Questions on a Minibinder for a Bacterial Transcriptional Regulator

A tryptophan on a helix, with a second one close by on a strand, marks the site studied here. The target is a transcriptional regulator from Bacteria, and the binder is a minibinder of 85 residues. Every structure and every effect below is computed by a structural model, not measured: likely, perhaps, but unverified.

The target sequence: MNKLNIGIASYEEMKQWTLDVAAGRIKPDPSGPKLWFTSLKAAANLFTEENRQLLKVIAEQHPQSIAELEKLTHRKASNLSRTLKKLEQYGLVRLVEAEEGRTRGKRPVRPELLVDSVNVSLSLL

The starting design: MIINLPREGIEVEVEGDILRVYYEDNEREYDSKSSATFIALINGKEKEISDVPFELKGEKWLLIAVFQKDEDGEPFQTRYYFKKN

The predicted pose of the binder on its target:
Amino acid sequence: MNKLNIGIASYEEMKQWTLDVAAGRIKPDPSGPKLWFTSLKAAANLFTEENRQLLKVIAEQHPQSIAELEKLTHRKASNLSRTLKKLEQYGLVRLVEAEEGRTRGKRPVRPELLVDSVNVSLSLL
Amino acid sequence: MIINLPREGIEVEVEGDILRVYYEDNEREYDSKSSATFIALINGKEKEISDVPFELKGEKWLLIAVFQKDEDGEPFQTRYYFKKN
Repeated sequence: MNKLNIGIASYEEMKQWTLDVAAGRIKPDPSGPKLWFTSLKAAANLFTEENRQLLKVIAEQHPQSIAELEKLTHRKASNLSRTLKKLEQYGLVRLVEAEEGRTRGKRPVRPELLVDSVNVSLSLL
Repeated sequence: MIINLPREGIEVEVEGDILRVYYEDNEREYDSKSSATFIALINGKEKEISDVPFELKGEKWLLIAVFQKDEDGEPFQTRYYFKKN
């Protein structure tokens, strides 16, 4: 059972934090948010009702391929691939290549949910 | 030491005094080349690294953050903290 902590900061705040860490002016908190978006809207767009339902299907139905996920969600494969890539980039999902049926070129992948909850931290000051 | 797990074929390893960052070769149809900029500190000097794979080796090194854009061009940052002590 894993939680993902998400932070919100402007791009300039992200740059300044990075420079401050590099200079030794601040020490990063290992328990702090690891994934950062530039706005609360950007973070919220990740968790639309459609995407939450997709994650729920992955967690409950354990699809073994994108083709199976297409059948379970009634979404086009191209739409699923784009969404899953975003979810993978953010660390919510990993895409696992099947060892069975190993062939040249295309290999089936199955999505695997990496977290079961998300915390969003917004600093007002 | 905290690592956000690599995404889009980026993995990290620590071996002794070397931190290695890899681009995992992946032939999956939906995969595309990831655009990432890593910010590291090597022996007191800041370095931006856009080529993968790479190694951080030195008396003191620190991997700080990765700036990326998602499939829709939305900028985001993943934070690391790997420090050689």

The helix tryptophan is target W17, and its strand partner is W36. Around them the target offers greasy side chains (Y11, M14, V21, A22, L35), a proline-rich loop (P28, P30, P33) and a basic patch (R82, K85, K86). In the starting model, binder R79 lies against both tryptophans, F67 and F76 cover greasy neighbors, and the acids D70, E71 and D72 face the basic patch. Each question below compares a mutant with the template, meaning the best design so far.

1. The first mutant carries three replacements: I to Y at position 3 (strand 1), R to K at position 28 (strand 4) and Y to K at position 81 (strand 8). In the template, binder Y81 packs against target P28, while I3 and R28 have no lasting contact with the target. Which is predicted to bind more tightly, mutant or template? The template does, so it stays. The model finds no dependable pose for the mutant. Losing the aromatic ring beside a proline may contribute, but three edits came together and none can be singled out.

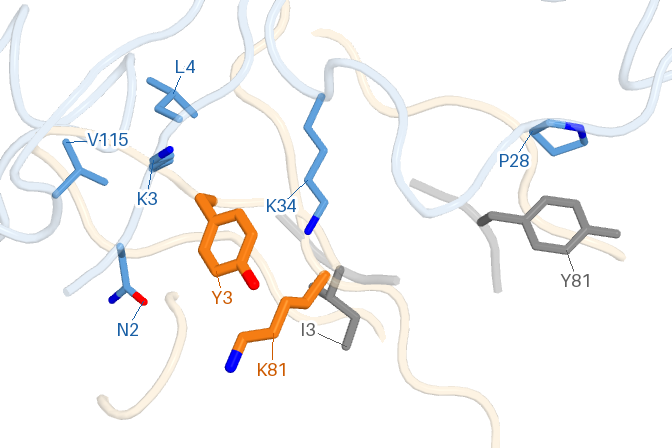
Y to K at position 81 and I to Y at position 3, old side chains gray and new ones orange, near target residues P28, K34 and V115 in blue. Dashes in these pictures mark polar contacts in a single prediction; the description keeps to bonds found in a majority of the models.

2. Binder I64 sits on strand 7, with no steady contact to the target. Say whether I to D at position 64 raises predicted binding. It doesn't; it lowers it sharply, and I64 is kept. No trustworthy pose emerges, so there are no new contacts to read. The old contacts don't explain so large a drop. A likely factor is that a charged side chain replaces a greasy one.

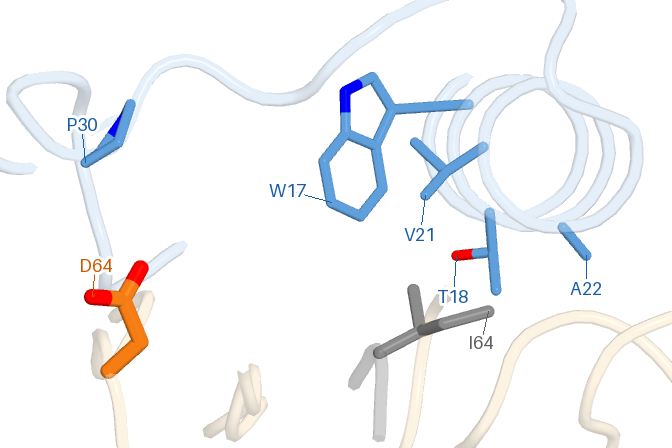
I to D at position 64, laid onto the earlier design's pose, near target residues W17, T18, V21, A22 and P30.

3. Binder R79, on strand 8, packs on target W17 and W36 and pairs backbone to backbone with K34. How does R to I at position 79 change affinity for the target? It probably lowers it, and by a lot, so the template keeps R79. The model cannot place the mutant with confidence. I is shorter and uncharged, so it probably covers the two tryptophans less well than the long, positive R.

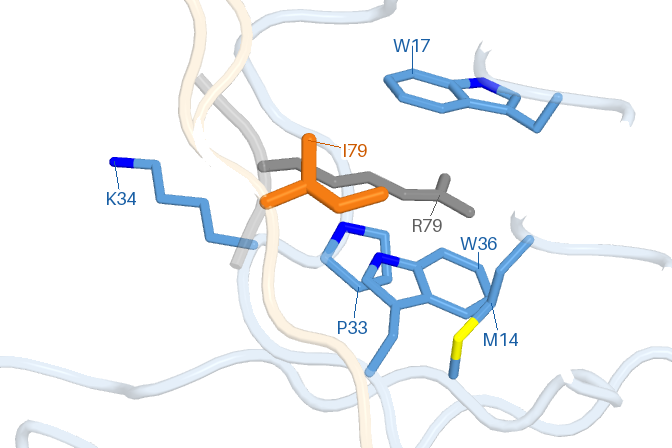
R to I at position 79, laid onto the earlier design's pose, near target residues M14, W17, P33, K34 and W36.

4. Binder F76, also on strand 8, packs on target L35, Q89 and Y90. How would binding shift if the binder took on F to M at position 76? It would likely weaken severely, and the template is unchanged. The mutant's placement is too uncertain to give contacts. M is greasy but has no aromatic ring, and that loss beside Y90 is a plausible cause.

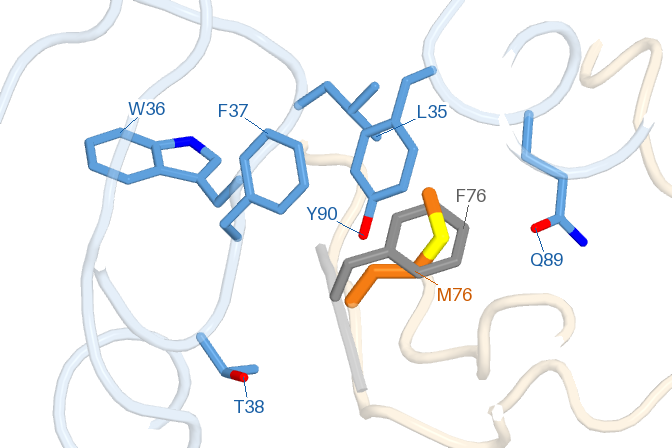
F to M at position 76, near target residues L35, W36, F37, T38, Q89 and Y90.

5. This mutant combines E to D at position 29 (strand 4) with P to S at position 75 and Q to W at position 77 (both strand 8). In the template, E29 has no steady target contact and P75 packs on target T38. Q77 packs on M14, hydrogen-bonds to T18 and pairs backbone to backbone with W36. Which is predicted to bind more tightly? The template does, and it carries on. In the mutant, D29 still touches nothing, and S75 makes a backbone hydrogen bond to T38. W77 packs on Y11 and M14 and keeps the W36 pairing, but loses the bond to T18. The pose shifts too: binder L41 reaches A22, while E74 drops its hydrogen bond to T38. Trading a polar side chain for a bulky aromatic one may be costly here, though the edits are not separated.

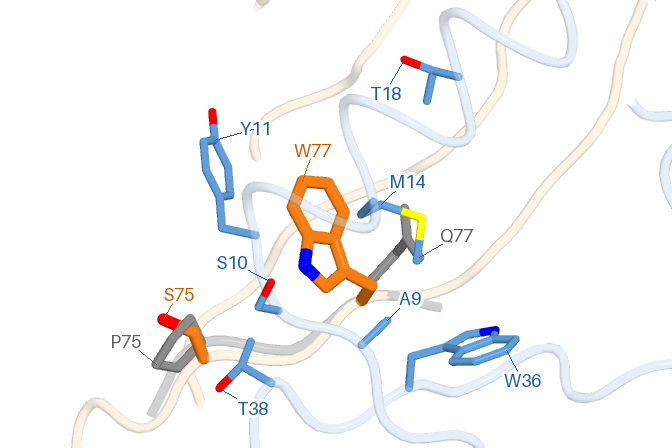
Q to W at position 77 and P to S at position 75, near target residues Y11, M14, T18, W36 and T38.

6. Binder F67, on strand 7, packs on target Y11 and M14. Say whether F to A at position 67 raises predicted binding. It doesn't; binding falls steeply, and F67 remains. The model offers no reliable pose. A is much smaller, so it probably leaves the space beside Y11 and M14 poorly filled.

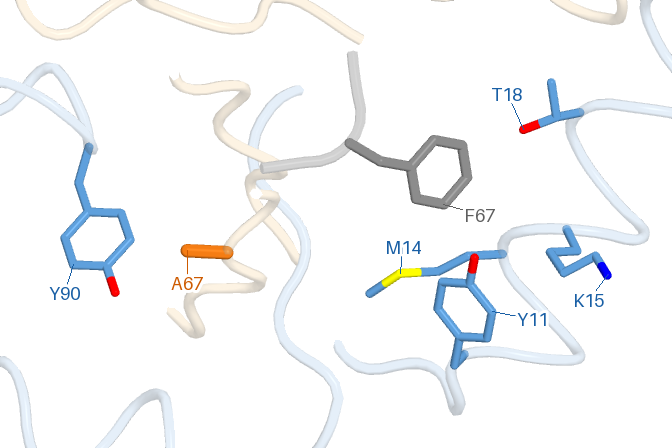
F to A at position 67, laid onto the earlier design's pose, near target residues Y11, M14, K15, T18 and Y90.

7. Here the replacements are I to R at position 2 (strand 1), R to K at position 7 (a loop) and I to E at position 39 (strand 5). In the template, I2 makes no steady target contact, R7 packs on target E88 and Q89, and I39 only grazes T18. How does the trio change affinity? It probably lowers it greatly, so none of the three is adopted. The mutant has no pose worth reading. Two greasy side chains become charged, which may hurt, but the blame cannot be divided among the three.

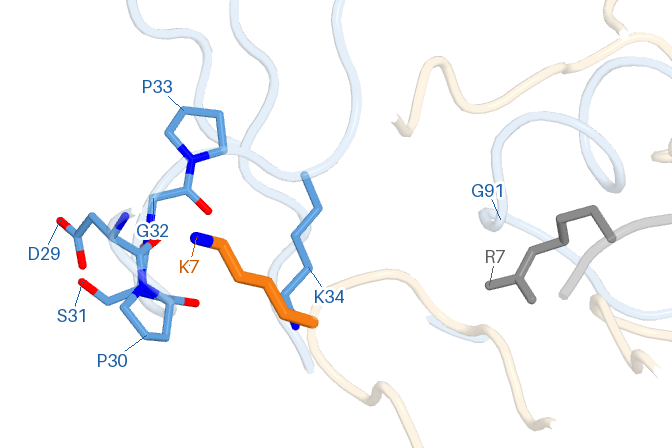
R to K at position 7, laid onto the earlier design's pose, near target residues D29, P30, P33, K34 and G91.

8. Binder Y81 returns, still packed against target P28. How would binding shift if the binder took on Y to E at position 81? It would probably weaken markedly, and Y81 stays. Again the model commits to no pose. K at this position, in company with two other edits, was also predicted to be worse. The ring lost in both cases is therefore a likelier common cause than either charge.

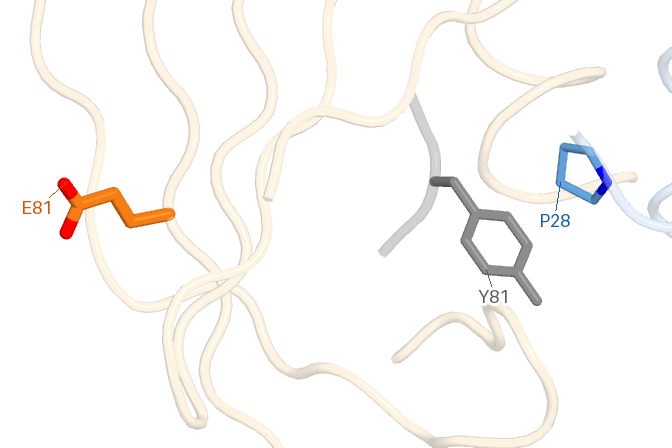
Y to E at position 81, laid onto the earlier design's pose, near target residue P28.

9. Binder N4 sits on strand 1, away from any steady target contact. Which is predicted to bind more tightly, the mutant with N to S at position 4 or the template? Neither; they look about equivalent, and the template keeps N4. S4 touches nothing on the target either. Elsewhere, binder E46 comes to rest on A22, while E71 loses its packing and salt bridge with K85. Both N and S are small and polar, which fits the flat result.

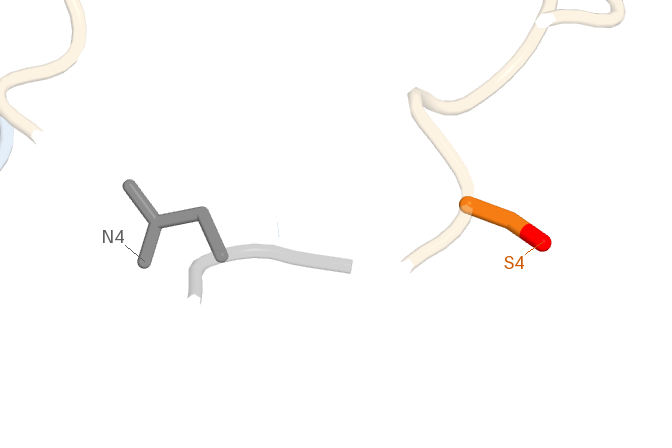
N to S at position 4, with the old binder laid onto the new pose; no target residue is close enough to be drawn.

10. Binder E46, on strand 6, makes only slight contact with target L19. Say whether E to R at position 46 raises predicted binding. It doesn't; it lowers it drastically, and E46 is retained. No firm pose is available for the mutant. The replacement reverses the charge and adds bulk, which may matter, but so faint a contact does little to explain so large a loss.

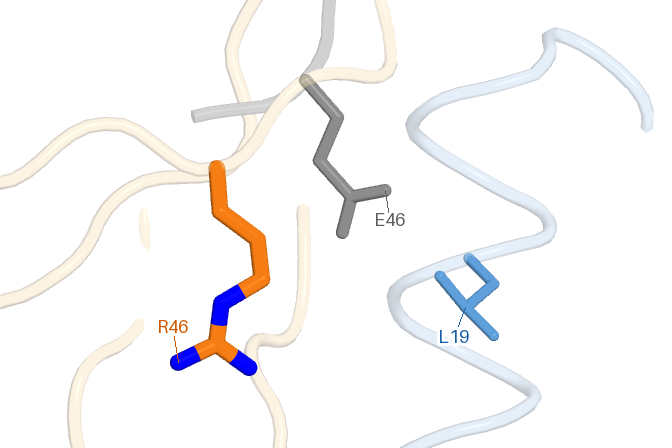
E to R at position 46, laid onto the earlier design's pose, near target residue L19.

11. Binder S35 lies in a loop and has no steady contact with the target. How does S to P at position 35 change affinity? It probably raises it, and P35 joins the template. P35 touches nothing on the target itself, but the pose shifts. Binder E8 now hydrogen-bonds to Q89, L41 packs on A22, and the Q77 side chain bonds to the backbone of M14. P is more rigid than S, so it may steady the loop, and the gain would then be indirect.

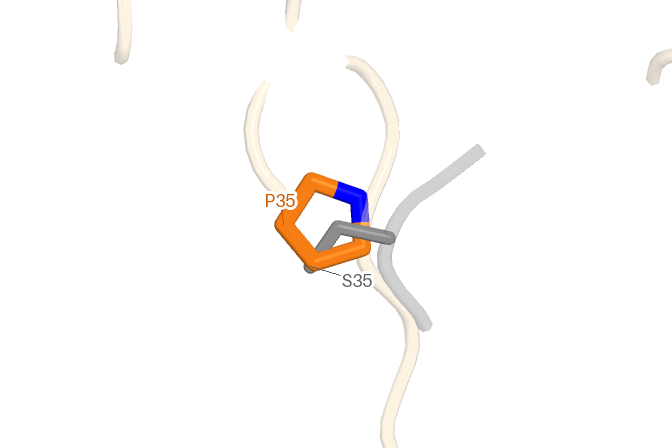
S to P at position 35; no target residue is close enough to be drawn.

12. In the new template, binder P75 on strand 8 packs on target Y11 and T38. How would binding shift if the binder took on P to Y at position 75? It would likely weaken badly, so P75 stays for now. The model cannot settle the mutant into a pose. Y is much larger than P, and it may not fit the surroundings as they stand.

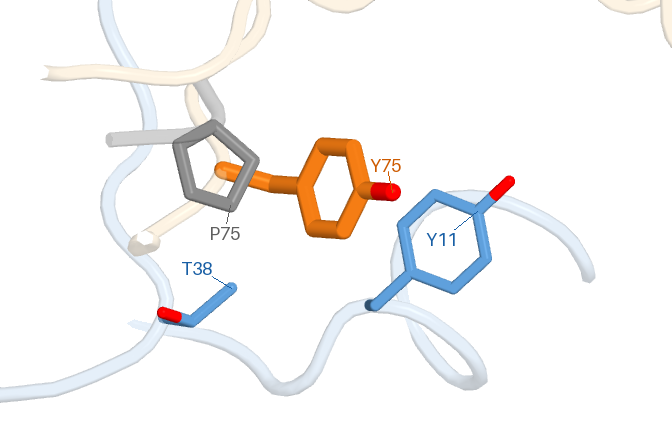
P to Y at position 75, near target residues Y11 and T38.

13. Binder L41, on strand 5, packs on target A22. Which is predicted to bind more tightly, the mutant with L to K at position 41 or the template? The mutant does, by a wide margin, and K41 enters the template. K41 itself has no steady target contact. The pose shifts so that binder R7 packs on G91, P35 on A22 and V52 on V21. In exchange, E8 loses its bond to Q89, and I64 leaves W17 and T18. A charged K may sit more comfortably than L if this position faces water, but the contacts only partly account for the size of the gain.

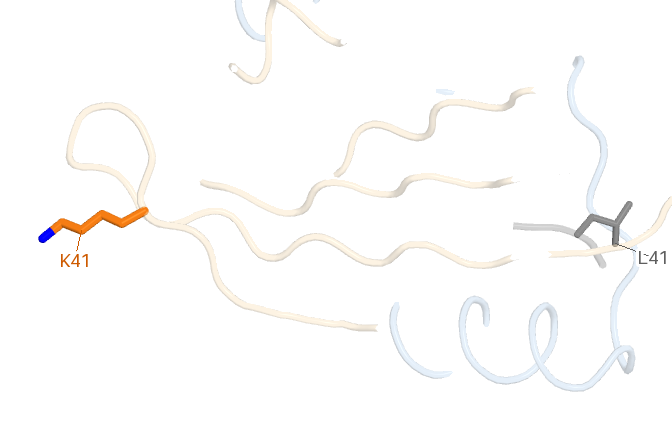
L to K at position 41, with the old binder laid onto the new pose; no target residue is close enough to be drawn.

14. Binder F67 still packs on target Y11 and M14. Say whether F to M at position 67 raises predicted binding. It doesn't; it cuts it heavily, and F67 is kept. The mutant yields no secure pose. M is greasy and larger than the A tried earlier, but it lacks the ring, which may be what this setting misses.

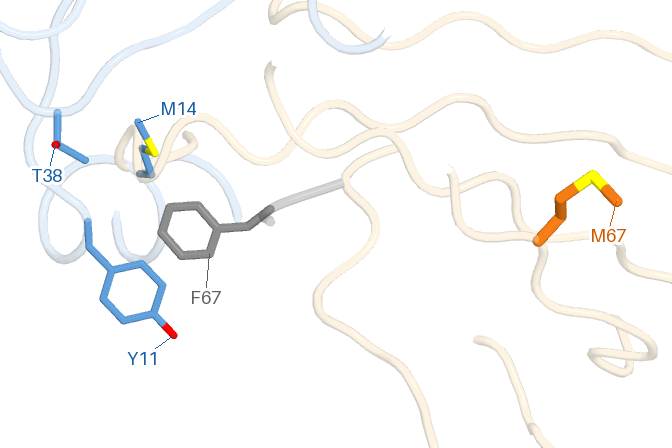
F to M at position 67, laid onto the earlier design's pose, near target residues Y11, M14 and T38.

15. Three replacements arrive together: W to F at position 61 (strand 7), F to I at position 76 and T to L at position 78 (both strand 8). In the template, W61 packs on target P30, F76 packs on L35, F37, Q89 and Y90, and T78 lightly meets K34 and L35. How does the set change affinity? It probably lowers it very substantially, and the template stands. There is no credible pose to inspect. Loss of the ring at position 76 is a reasonable suspect, since M there also did badly, but this mutant cannot isolate it.

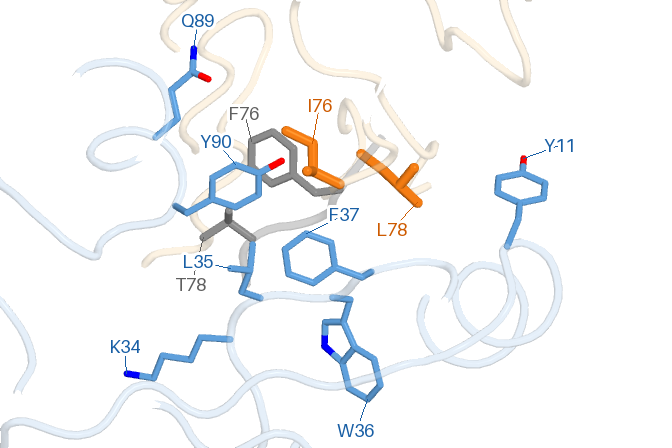
F to I at position 76 and T to L at position 78, near target residues K34, L35, F37, Q89 and Y90.

16. Binder E71, in a loop, packs on target K85, forms a salt bridge with it and makes a backbone hydrogen bond to Q89. How would binding shift if the binder took on E to D at position 71? It would probably weaken by a large amount, so E71 remains. The model reaches no convincing pose. D keeps the charge but is shorter, so it may reach K85 less well. That is only a partial answer, because the mutant with S4 lost the K85 link at no predicted cost.

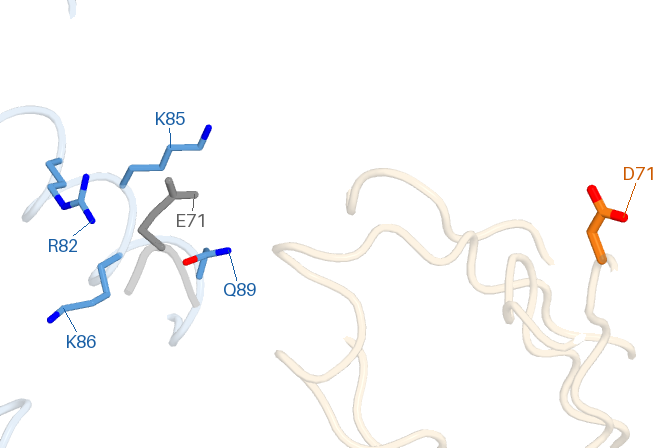
E to D at position 71, laid onto the earlier design's pose, near target residues R82, K85, K86 and Q89.

17. This mutant combines V to I at position 52 (strand 6), F to M at position 67 (strand 7) and P to Y at position 75 (strand 8). In the template, V52 packs on target V21 and A22, F67 on Y11 and M14, and P75 on T38. Which is predicted to bind more tightly? The mutant does, and all three replacements join the template. I52 and M67 keep the same target neighbors, while Y75 leaves T38 for Y11. Binder Q68 gains a hydrogen bond to Q89, K69 a backbone one to Q89, and Q77 one to T18. E71 loses its contacts with K85 and Q89. M67 and Y75 each looked far worse alone, Y75 in an earlier template, so the benefit seems to depend on the combination. Perhaps M, without a ring, leaves room for the large Y.

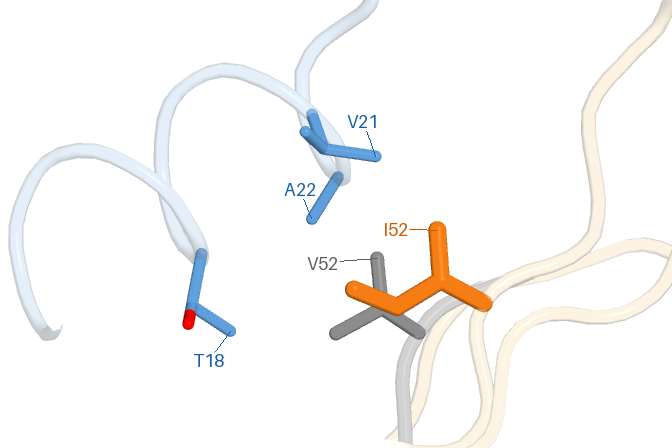
V to I at position 52, near target residues T18, V21 and A22.

18. The next replacements are R to K at position 7 (a loop), E to D at position 55 (strand 6) and K to L at position 69 (strand 7). In the template, R7 packs on target Q89 and G91, while E55 and K69 make backbone hydrogen bonds to K27 and Q89. Say whether the trio raises predicted binding. It doesn't; binding drops profoundly, and all three old residues stay. The pose is different: K7 and D55 have no steady target contact, and L69 packs on T38. The lost contacts fit the result, but no single edit can be held responsible.

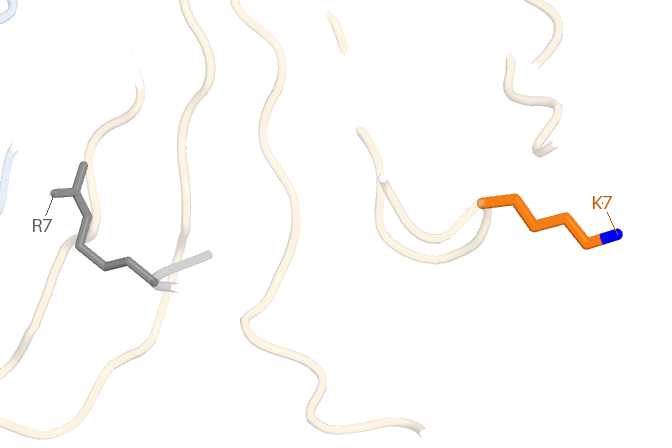
R to K at position 7, with the old binder laid onto the new pose; no target residue is close enough to be drawn.

19. Binder R20, on strand 3, has no steady target contact. How does R to K at position 20 change affinity? It probably lowers it a great deal, and R20 is kept. K20 has no steady target contact either. The two side chains share a positive charge, and the contacts do not explain the loss.

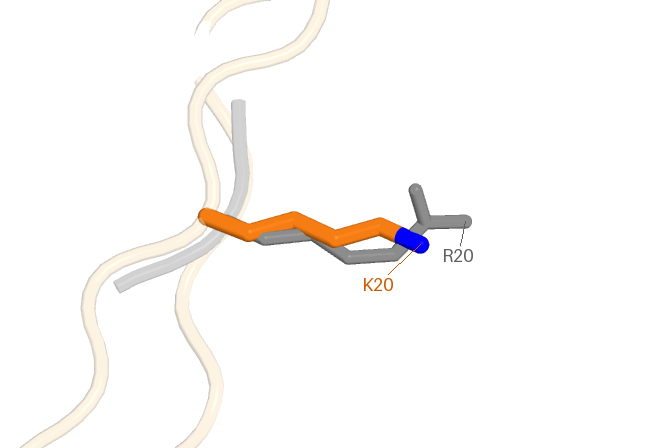
R to K at position 20; no target residue is close enough to be drawn.

The best design overall is therefore the template formed at the seventeenth question. It carries P35, K41, I52, M67 and Y75, and it is predicted to bind far better than the starting design.

The final design: MIINLPREGIEVEVEGDILRVYYEDNEREYDSKSPATFIAKINGKEKEISDIPFELKGEKWLLIAVMQKDEDGEYFQTRYYFKKN

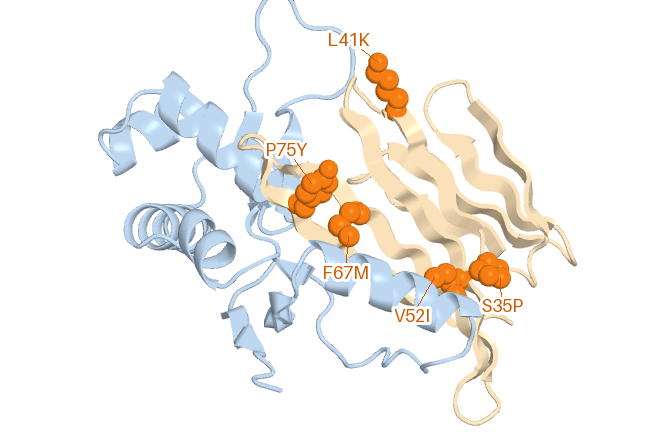
The whole final complex, target pale blue and binder pale orange, with the side chains that differ from the start as orange spheres.

What does this target want from a binder? The predictions favor an aromatic side chain at position 76, against target L35 and Y90, and another at position 81, along the loop of P28 and P30. They favor a long, positive R at position 79, lying over W17 and W36. Q suits position 77, where it bonds to T18; W was tried there only alongside other edits, and that mutant looked worse.

Positions 67 and 75 are best treated together. Both meet Y11, and M67 with Y75 appears only in a favorable mutant that also carries I52, while each alone looked poor. A at position 67 looked poor as well. A greasy side chain at position 52 suits V21 and A22, though I was never separated from its companions. D70 and D72 place acids near basic K86, a sensible match that no mutant tested.

Some helpful changes never touch the target directly when introduced: P at position 35 and K at position 41 each improved the prediction alone. The predictions also advise against a charge at position 64, R at position 46, and the shorter D at position 71. K at position 20 looked harmful for reasons the contacts do not show, so even a mild replacement away from the interface deserves its own test.